# Editing a helical minibinder against Immunity protein 49

How do you cover exposed hydrophobic side chains when carboxylates sit right beside them? That is the problem on Immunity protein 49 from Actinomycetes, where a largely helical site mixes tryptophan, leucine and valine with acidic residues. A binder has to bury the nonpolar surface without stripping water from charges it cannot pair.

Target sequence: MRTRAAHVDRHEYPTGDVPDTLEALGETADWIVDEFAGSPVLRPQALSTTLALAQQRCALDPRAAEFATWEAWVTAMQTGSALFAAATAPAGGSVTCRIKDRERVVPATGPEAHLNAGTWVTAFYLAMVCRANDRLRRLAEVPVSLLRGSGAVFDEYVYAWVGALQSFWLGRRDLGDRLVAAVDETAPEVRRHTDADADLVSQLLYPPMMLLYRVVRHDSAAFGTALTDALRRHRAYWTADEGRATSADGLVALGPLAMACLAHDQGLTVEVESDYLPRALLDRSWVGEYDT

Starting binder: MKKKSKKELEEILEEFQEKLDKLRKKAKDFFDKNESHDEVAEELEKLMKEFVKKFEKQAKKMKNKKAKKILMFLAFFIMKELESLVKMFM

Modelled complex:
């Protein structure tokens, strides 16, 4: 039994139906990926479906030790990246993107509602977890104006956070200003959607910002403390009611995991243990074993 | 899943996406003008009821357990998107 304060147990998740769910989700994901280049109707479902498959695999493989689990996470990352590559491709043109085992020629789409700041952040986190540097560079170059042009409505702190992630990845000098702006703009008096789910902001959206700050300061102890806090907030959010507790969305703390992967690769000691942070994803166990 | 079932599901998804896109544009216009969103909320509730009815009708036609699960996943992801849109107006 562990006695260290730095451990966060993943909440219990019903696994009885997971094998059947994986089979059906796998078929659904294969269908949508096969139609990704040719179907504007199915393409918007690609990221949500492939991410759900990756999350469900972690119900039975909480350490992400299986190669098939790695493949699922890479596929989710690839669909997220491909959506934004298509959105930024010149009008009337196309872009070639690898998804699963083949290169796919995807027509340019321009901005679309599902290609918003929230989706971009998810895609960026996935690329960080998969160590997909070419995808991260491409995502970092997506103009914030494209995300604003999606038509989705977000508070400004979300766009400040996108900008901070982009500035971090591109090595821009304004990272500090953008990170401060993102944090300051989560304050209730600044947010335009003051009746937005306050738990969502405080427990899921804010903690990765503090984690990035601790990575930038290169402080392993402060990072570990912030990571433990982020995982406790994640657990609190996803166990607040039965609907959340039975959602696969809560099985992996994607934002904290992305920051832990970054910290690990930057040489910080990441001693917090949790199945919310699948060990093989954090440790790079499968990186290089499947083309990203 | 059978080709006929895939086509029927794609038609349902396309219809829903078109209606949802119209609502998103209307919602953005109201938000940009700092106007009431009561009308958009009413239209969204109507769309949710319409989608549930179409989903239930299609699910009753499907005898294949796996095909039903596939339909349930796609409907679930669309309903999550609807729930997110409702939260923007709450």
């Amino acid at each position: 039994m562990r006695t260290r304060a730095a451990h966060v147990d993943r909440h219990e998740y019903p696994t009885g139906d997971v094998p059947d769910t994986l089979e059906a989700l796998g078929e659904t994901a294969d269908w949508i990926v096969d139609e990704f280049a040719g179907s504007p109707v199915l393409r918007p479902q690609a990221l949500s479906t492939t991410l759900a498959l990756a999350q469900q695999r972690c119900a039975l493989d909480p350490r992400a030790a299986e190669f098939a689990t790695w493949e699922a996470w890479v596929t989710a990352m690839q669909t997220g990246s491909a959506l934004f590559a298509a959105a930024t491709a010149p009008a009337g043109g196309s872009v070639t993107c690898r998804i699963k085992d083949r290169e796919r020629v995807v027509p340019a789409t321009g901005p679309e509602a599902h290609l918003n700041a929230g989706t971009w952040v998810t895609a960026f986190y996935l690329a960080m977890v998969c160590r997909a540097n070419d995808r991260l560079r491409r995502l970092a170059e997506v103009p914030v104006s494209l995300l604003r042009g999606s038509g989705a409505v977000f508070d400004e702190y979300v766009y400040a956070w996108v900008g901070a992630l982009q500035s971090f990845w591109l090595g821009r000098r304004d990272l500090g200003d953008r990170l401060v702006a993102a944090v300051d703009e989560t304050a209730p008096e600044v947010r335009r959607h003051t009746d937005a789910d306050a738990d969502l902001v405080s427990q899921l959206l804010y903690p990765p910002m503090m984690l990035l700050y601790r990575v930038v300061r290169h402080d392993s102890a402060a990072f570990g403390t912030a990571l433990t806090d982020a995982l406790r907030r994640h657990r609190a959010y996803w166990t607040a009611d039965e609907g959340r507790a039975t959602s696969a969305d809560g099985l992996v703390a994607l934002g904290p995991l992305a920051m832990a992967c970054l910290a690990h690769d930057q040489g910080l000691t990441v001693e917090v243990e949790s199945d919310y942070l699948p060990r093989a994803l954090l440790d790079r166990s499968w990186v290089g074993e499947y083309d990203t | 899943m059978k080709k006929k079932s895939k086509k029927e599901l794609e038609e349902i998804l396309e219809e829903f996406q078109e209606k949802l896109d119209k609502l998103r544009k209307k919602a953005k216009d109201f938000f940009d003008k700092n106007e009431s969103h009561d009308e958009v909320a009413e239209e969204l509730e109507k769309l949710m009821k319409e989608f549930v009815k179409k989903f239930e009708k299609q699910a009753k036609k499907m005898k294949n357990k796996k095909a039903k699960k596939i339909l349930m996943f796609l409907a679930f992801f669309i309903m999550k998107e609807l729930e997110s849109l409702v939260k923007m107006f709450m």

The 90-residue binder meets the target through its helices 1 and 3. All structures and binding outcomes here are predictions, with no measured affinities behind them. Each design is built on and compared with the running best, initially the starting binder.

## Design 1: E39→K

Binder E39 sits in helix 2 and has no lasting contact with the target. Should E39→K be made, predicted recognition will continue essentially unaltered. The lysine finds no partner either, which probably explains the indifference, and the edit is not kept. Elsewhere, this model places binder E10 near the like charge of target E35.

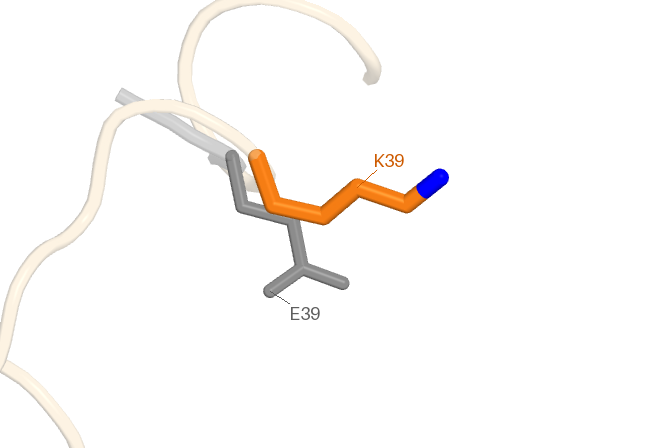
E39→K, with the old side chain gray and the new one orange; target residues are blue in these close-ups, but none is near enough to draw here. The close-ups each come from a single predicted structure, whose polar contacts are dashed; the description keeps to bonds found in a majority of the models.

## Design 2: K28→N + K66→Q + F77→T

In helix 1, K28 rests against target G151. In helix 3, K66 forms salt bridges with target E23 and E27, while F77 nestles among target L25, S48, T49 and A52.

In our computational screen, this combination is predicted to weaken binding. N28 only grazes G151, Q66 loses the salt bridges, and T77 reaches just S48. Lost charge pairing and lost burial could both contribute.

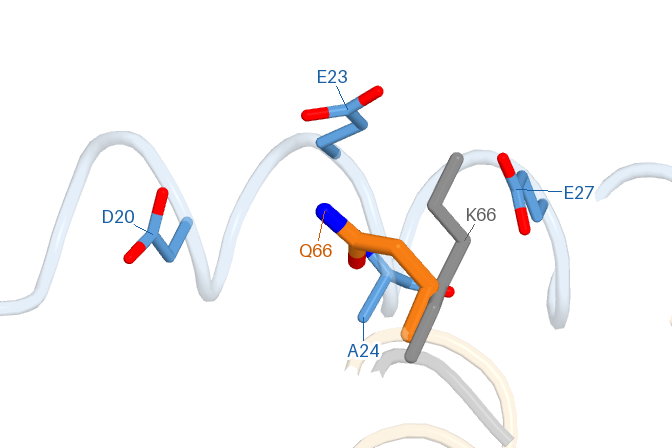
K66→Q beside target D20, E23, A24 and E27.

## Design 3: E10→M + I70→E + F73→H

Binder E10 lies against target W31 and L42, I70 against target T28, and F73 across target T21, A24 and L25.

For these edits, predicted binding is lower. M10 keeps the same neighbors, but E70 brings a negative charge close to target E27, and H73 lets go of L25. Repulsion and poorer nonpolar coverage are plausible causes.

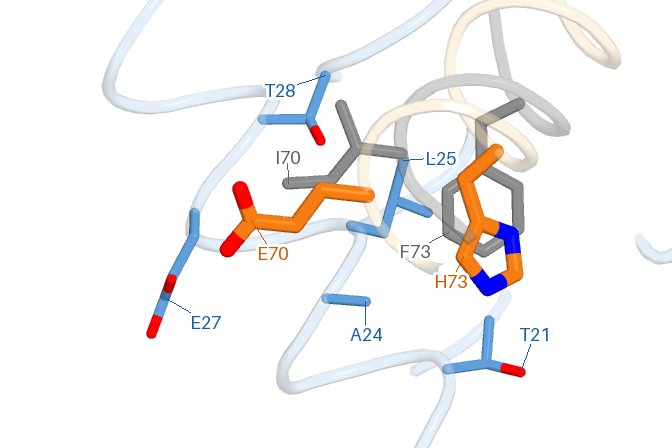
F73→H and I70→E with target T21, A24, L25, E27 and T28.

## Design 4: L9→D + K66→S + L74→F

Binder L9 leans on target W31, K66 pairs with target E23 and E27, and L74 touches target T28.

Should all three edits be made, predicted recognition will deteriorate sharply. The model cannot place the binder reliably, so there are no new contacts to interpret. An aspartate replacing a hydrophobic contact, lost salt bridges and crowding by the ring are all suspects.

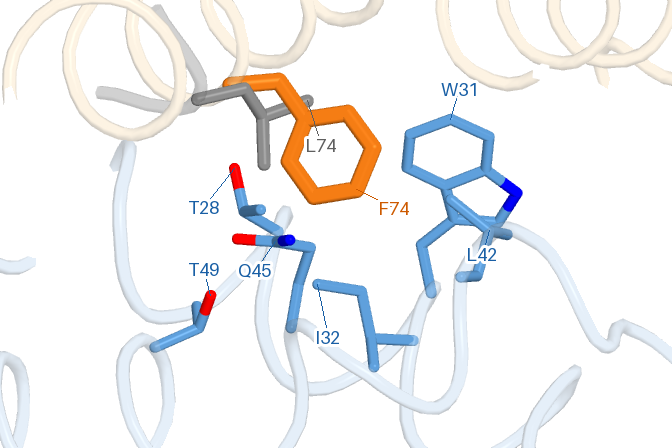
L74→F among target T28, W31, I32, L42, Q45 and T49.

## Design 5: E10→K

Binder E10 in helix 1 touches target W31 and L42, with target E35 nearby.

In our screen, this charge reversal is predicted to strengthen binding. K10 keeps both contacts, adds target V41 and forms a salt bridge with E35. Lysine seems suited to this boundary because its methylenes can cover nonpolar surface while its amine turns a possible repulsion into an attraction. This becomes the running best, and K10 is carried forward.

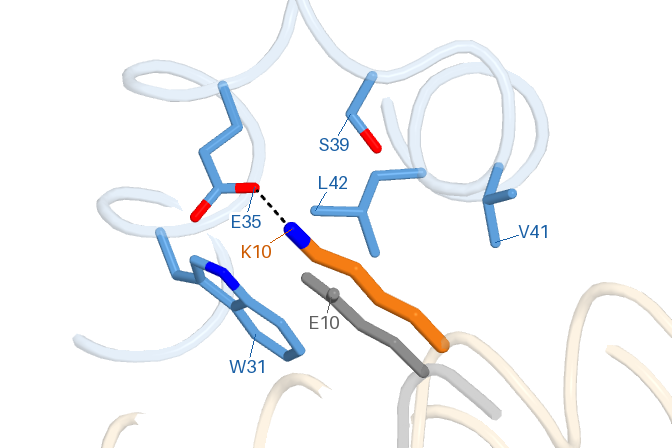
E10→K with target W31, E35, S39, V41 and L42.

## Design 6: K6→E + L13→F + F31→H

All three positions lie in helix 1. K6 touches target W31, and L13 target V41. F31 sits against target V153, R192 and H193, with a backbone hydrogen bond to R192.

For this set, predicted binding is much lower, and no trustworthy arrangement of the complex emerges. E6 might repel target E35, F13 might be too bulky, or H31 too polar, but these remain guesses.

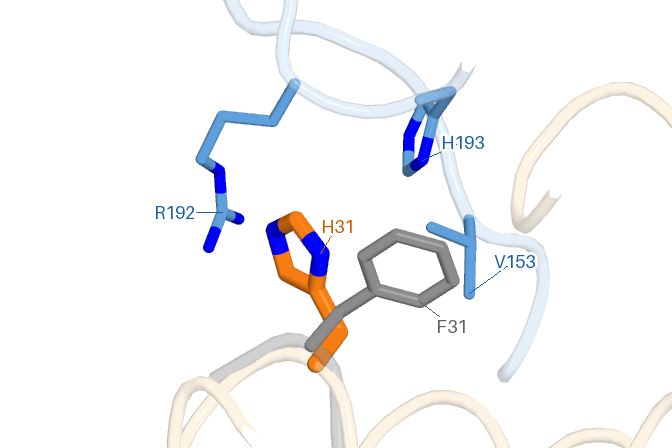
F31→H laid onto the earlier design's pose, beside target V153, R192 and H193.

## Design 7: N34→L + F77→Y + K80→R

Binder loop residue N34 brushes target R192. F77 occupies the patch formed by target L25, S48, T49 and A52, and K80 pairs with target D249.

Should these edits be made, predicted recognition will deteriorate greatly. L34 has no persistent partner, R80 preserves the salt bridge, and Y77 loses L25 and T49. The added hydroxyl may keep the ring from seating properly, though it is not tested alone.

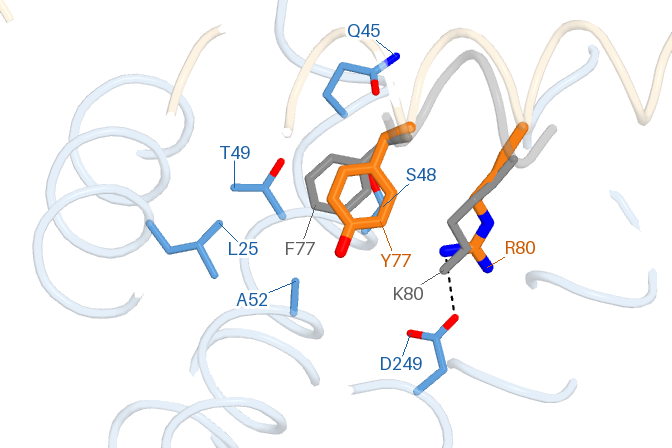
F77→Y and K80→R with target L25, Q45, S48, T49, A52 and D249.

## Design 8: R24→Y

Binder R24 in helix 1 lies against A113 in a target loop.

In our screen, R24→Y is predicted to weaken binding greatly. Yet tyrosine keeps A113 and adds target G151 and A152, while binder K10 slips off target V41. These contacts hardly explain so large a drop. Arginine's charge or flexibility may matter more than the extra surface a ring covers.

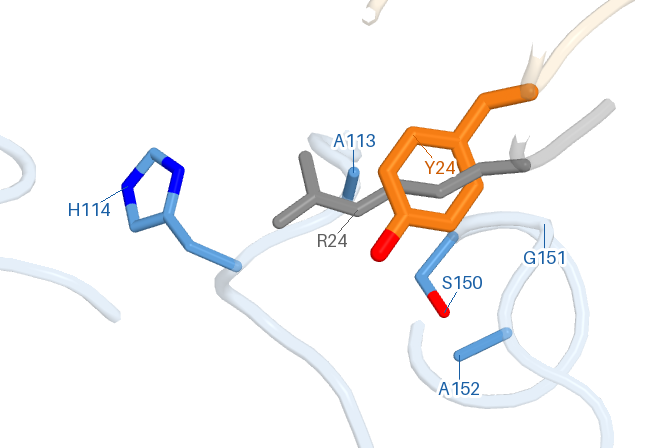
R24→Y near target A113, H114, S150, G151 and A152.

## Design 9: F31→M + F73→M + K87→R

Binder F31 meets target V153, R192 and H193, and F73 spans target T21, A24 and L25. K87, late in helix 3, skims target T194 and A196.

For this trio, predicted binding is lower, even though R87 gains a salt bridge with target D197. M31 retains only V153, and M73 gives up T21. Methionine may be a poor substitute for the broad ring at 31, but the edits cannot be separated.

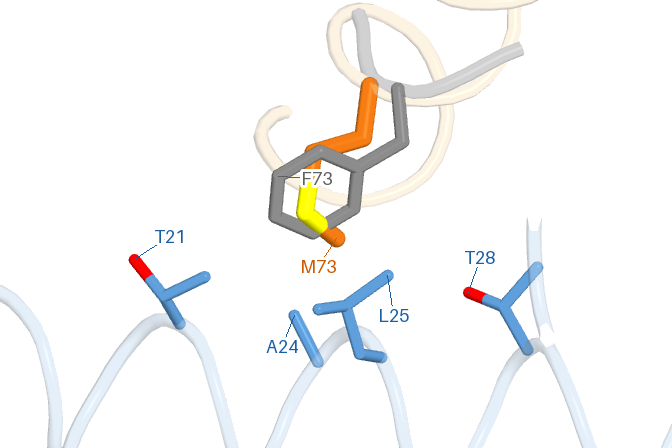
F73→M with target T21, A24, L25 and T28.

## Design 10: I70→K + F77→Q + M90→N

In the running best, I70 touches target A24, E27 and T28, and F77 covers the patch around target L25. Terminal M90 just reaches target T194.

Should these edits be made, predicted recognition will deteriorate severely. K70 pairs with E27 but leaves T28, Q77 only grazes S48 and A52, and N90 brushes target D195. A new salt bridge apparently cannot make up for the lost nonpolar contact.

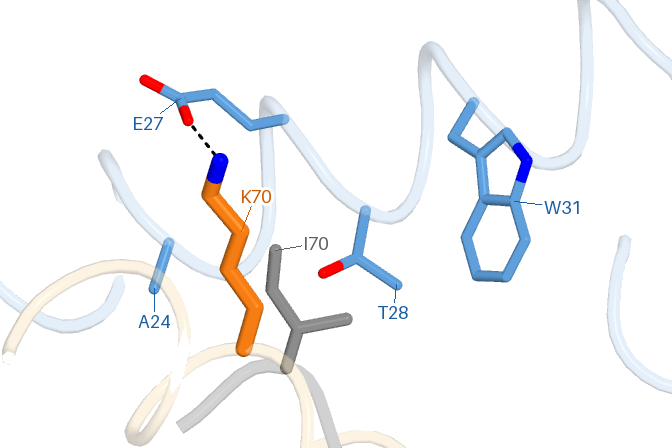
I70→K beside target A24, E27, T28 and W31.

## Design 11: K7→E + K69→N + F73→V

Binder K7 has no regular target partner. K69 touches target A24 and pairs with target D17, while F73 lies over target T21, A24 and L25.

In our screen, this combination is predicted to strengthen binding greatly. E7 still makes no lasting contact, N69 keeps A24 and hydrogen-bonds to target E27, and V73 meets A24, L25 and target T28.

Helix 1 adjusts too. K6 pairs with target E35, K10 hydrogen-bonds to target S39, and Q17 touches target P44, while L13 and E14 ease away from target V41. Smaller side chains on helix 3 may let the whole binder settle differently, although no single edit can claim the gain. All three carry forward in the new running best.

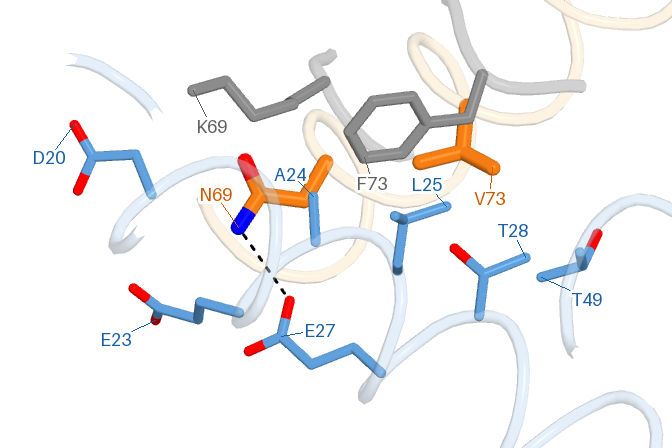
F73→V and K69→N with target D20, E23, A24, L25, E27, T28 and T49.

## Design 12: M1→Y + N69→K + K80→N

Binder M1 touches target W31, N69 hydrogen-bonds to target E27, and K80 pairs with target D249.

For these edits, predicted binding is far lower. Y1 and N80 lose their partners, and K69 trades the hydrogen bond for a salt bridge with target E23. The binder's K6 and K65 also lose salt bridges. With so many losses, the drop cannot be pinned on restoring lysine at 69.

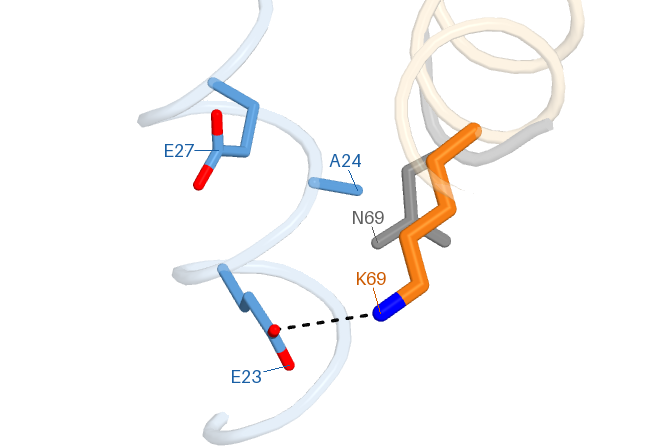
N69→K beside target E23, A24 and E27.

## Design 13: K28→L

Binder K28 now lies along target G151 and V153.

Should K28→L be made, predicted recognition will deteriorate. Leucine keeps only G151, and binder F31 loses its backbone hydrogen bond to target R192. Lysine's reach may be what counts here, which would also fit the weak contact made by the shorter asparagine earlier.

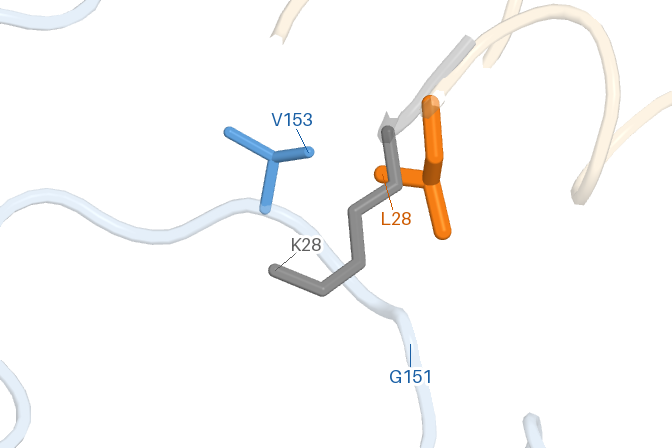
K28→L with target G151 and V153.

## Design 14: L9→I + K10→L + R24→Y

Binder L9 touches target W31, and R24 target A113. K10 covers target W31, V41 and L42 while bonding to target E35 and S39.

In our screen, these edits are predicted to weaken binding. I9 keeps W31, and Y24 adds target G151. L10 holds W31 and L42 but cannot make either polar interaction. That loss probably hurts, though R24→Y is already unfavorable on its own.

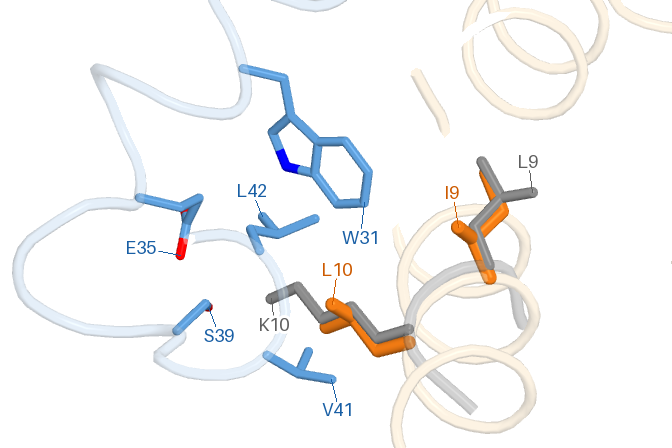
K10→L and L9→I with target W31, E35, S39, V41 and L42.

## Design 15: K10→M + L13→S + V73→H

Binder K10 bridges target W31 and E35, L13 lightly touches target V41, L42 and Q45, and V73 sits against target A24, L25 and T28.

For this combination, predicted binding is much lower. M10 keeps W31 and V41 but loses the polar interactions, S13 remains peripheral, and H73 loses T28. The salt bridge from binder K6 and the hydrogen bond from N69 also disappear, suggesting that both helices sit less well.

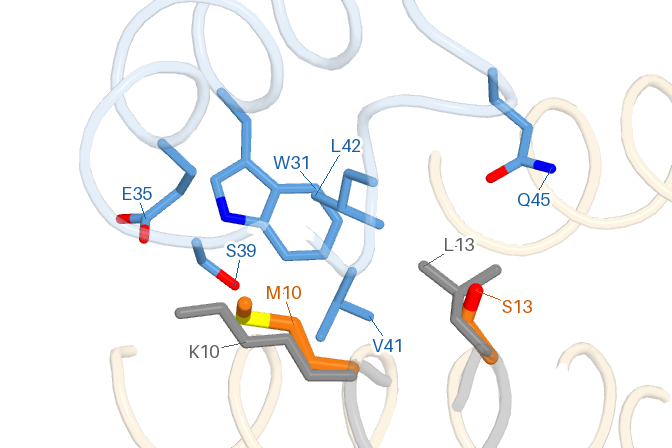
K10→M and L13→S with target W31, E35, S39, V41, L42 and Q45.

## What this target wants

The overall best is design 11, carrying K7→E + E10→K + K69→N + F73→V. It is predicted to bind far better than the starting binder, with a confidently modelled interface.

Final binder: MKKKSKEELKEILEEFQEKLDKLRKKAKDFFDKNESHDEVAEELEKLMKEFVKKFEKQAKKMKNKKAKNILMVLAFFIMKELESLVKMFM

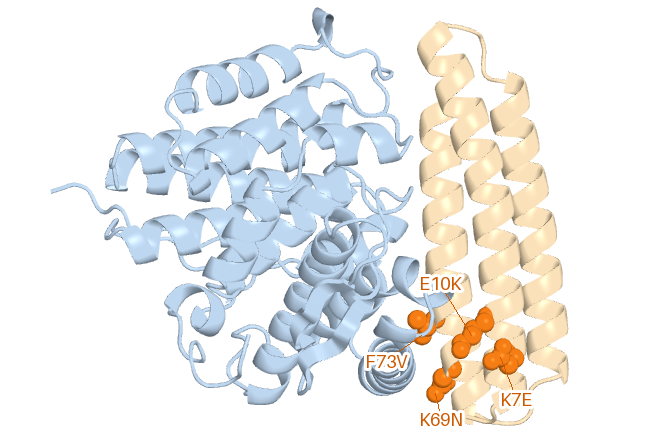
The final complex, with the target pale blue, the binder pale orange and side chains that differ from the start as orange spheres.

On helix 1, the predictions favor long, positive side chains where nonpolar and acidic surface meet. Binder K6 and K10 both cover target W31 and pair with E35, while M1 and L9 add hydrophobic contact. Farther along, R24 and K28 suit the target loops, with F31 against target V153, R192 and H193. Single edits directly support the choices at 10, 24 and 28; the remaining preferences are inferred from combined edits and contacts.

On helix 3, the predictions favor a nonpolar center of I70, compact V73, L74 and F77, whose ring covers target L25, S48, T49 and A52. Polar partners flank it: K65 for target E23, N69 for target E27 and K80 for target D249.

They argue against acids at 10 or 70 facing the target's glutamates, tyrosine at 24, shorter side chains at 28, histidine at 73, and polar replacements for F77.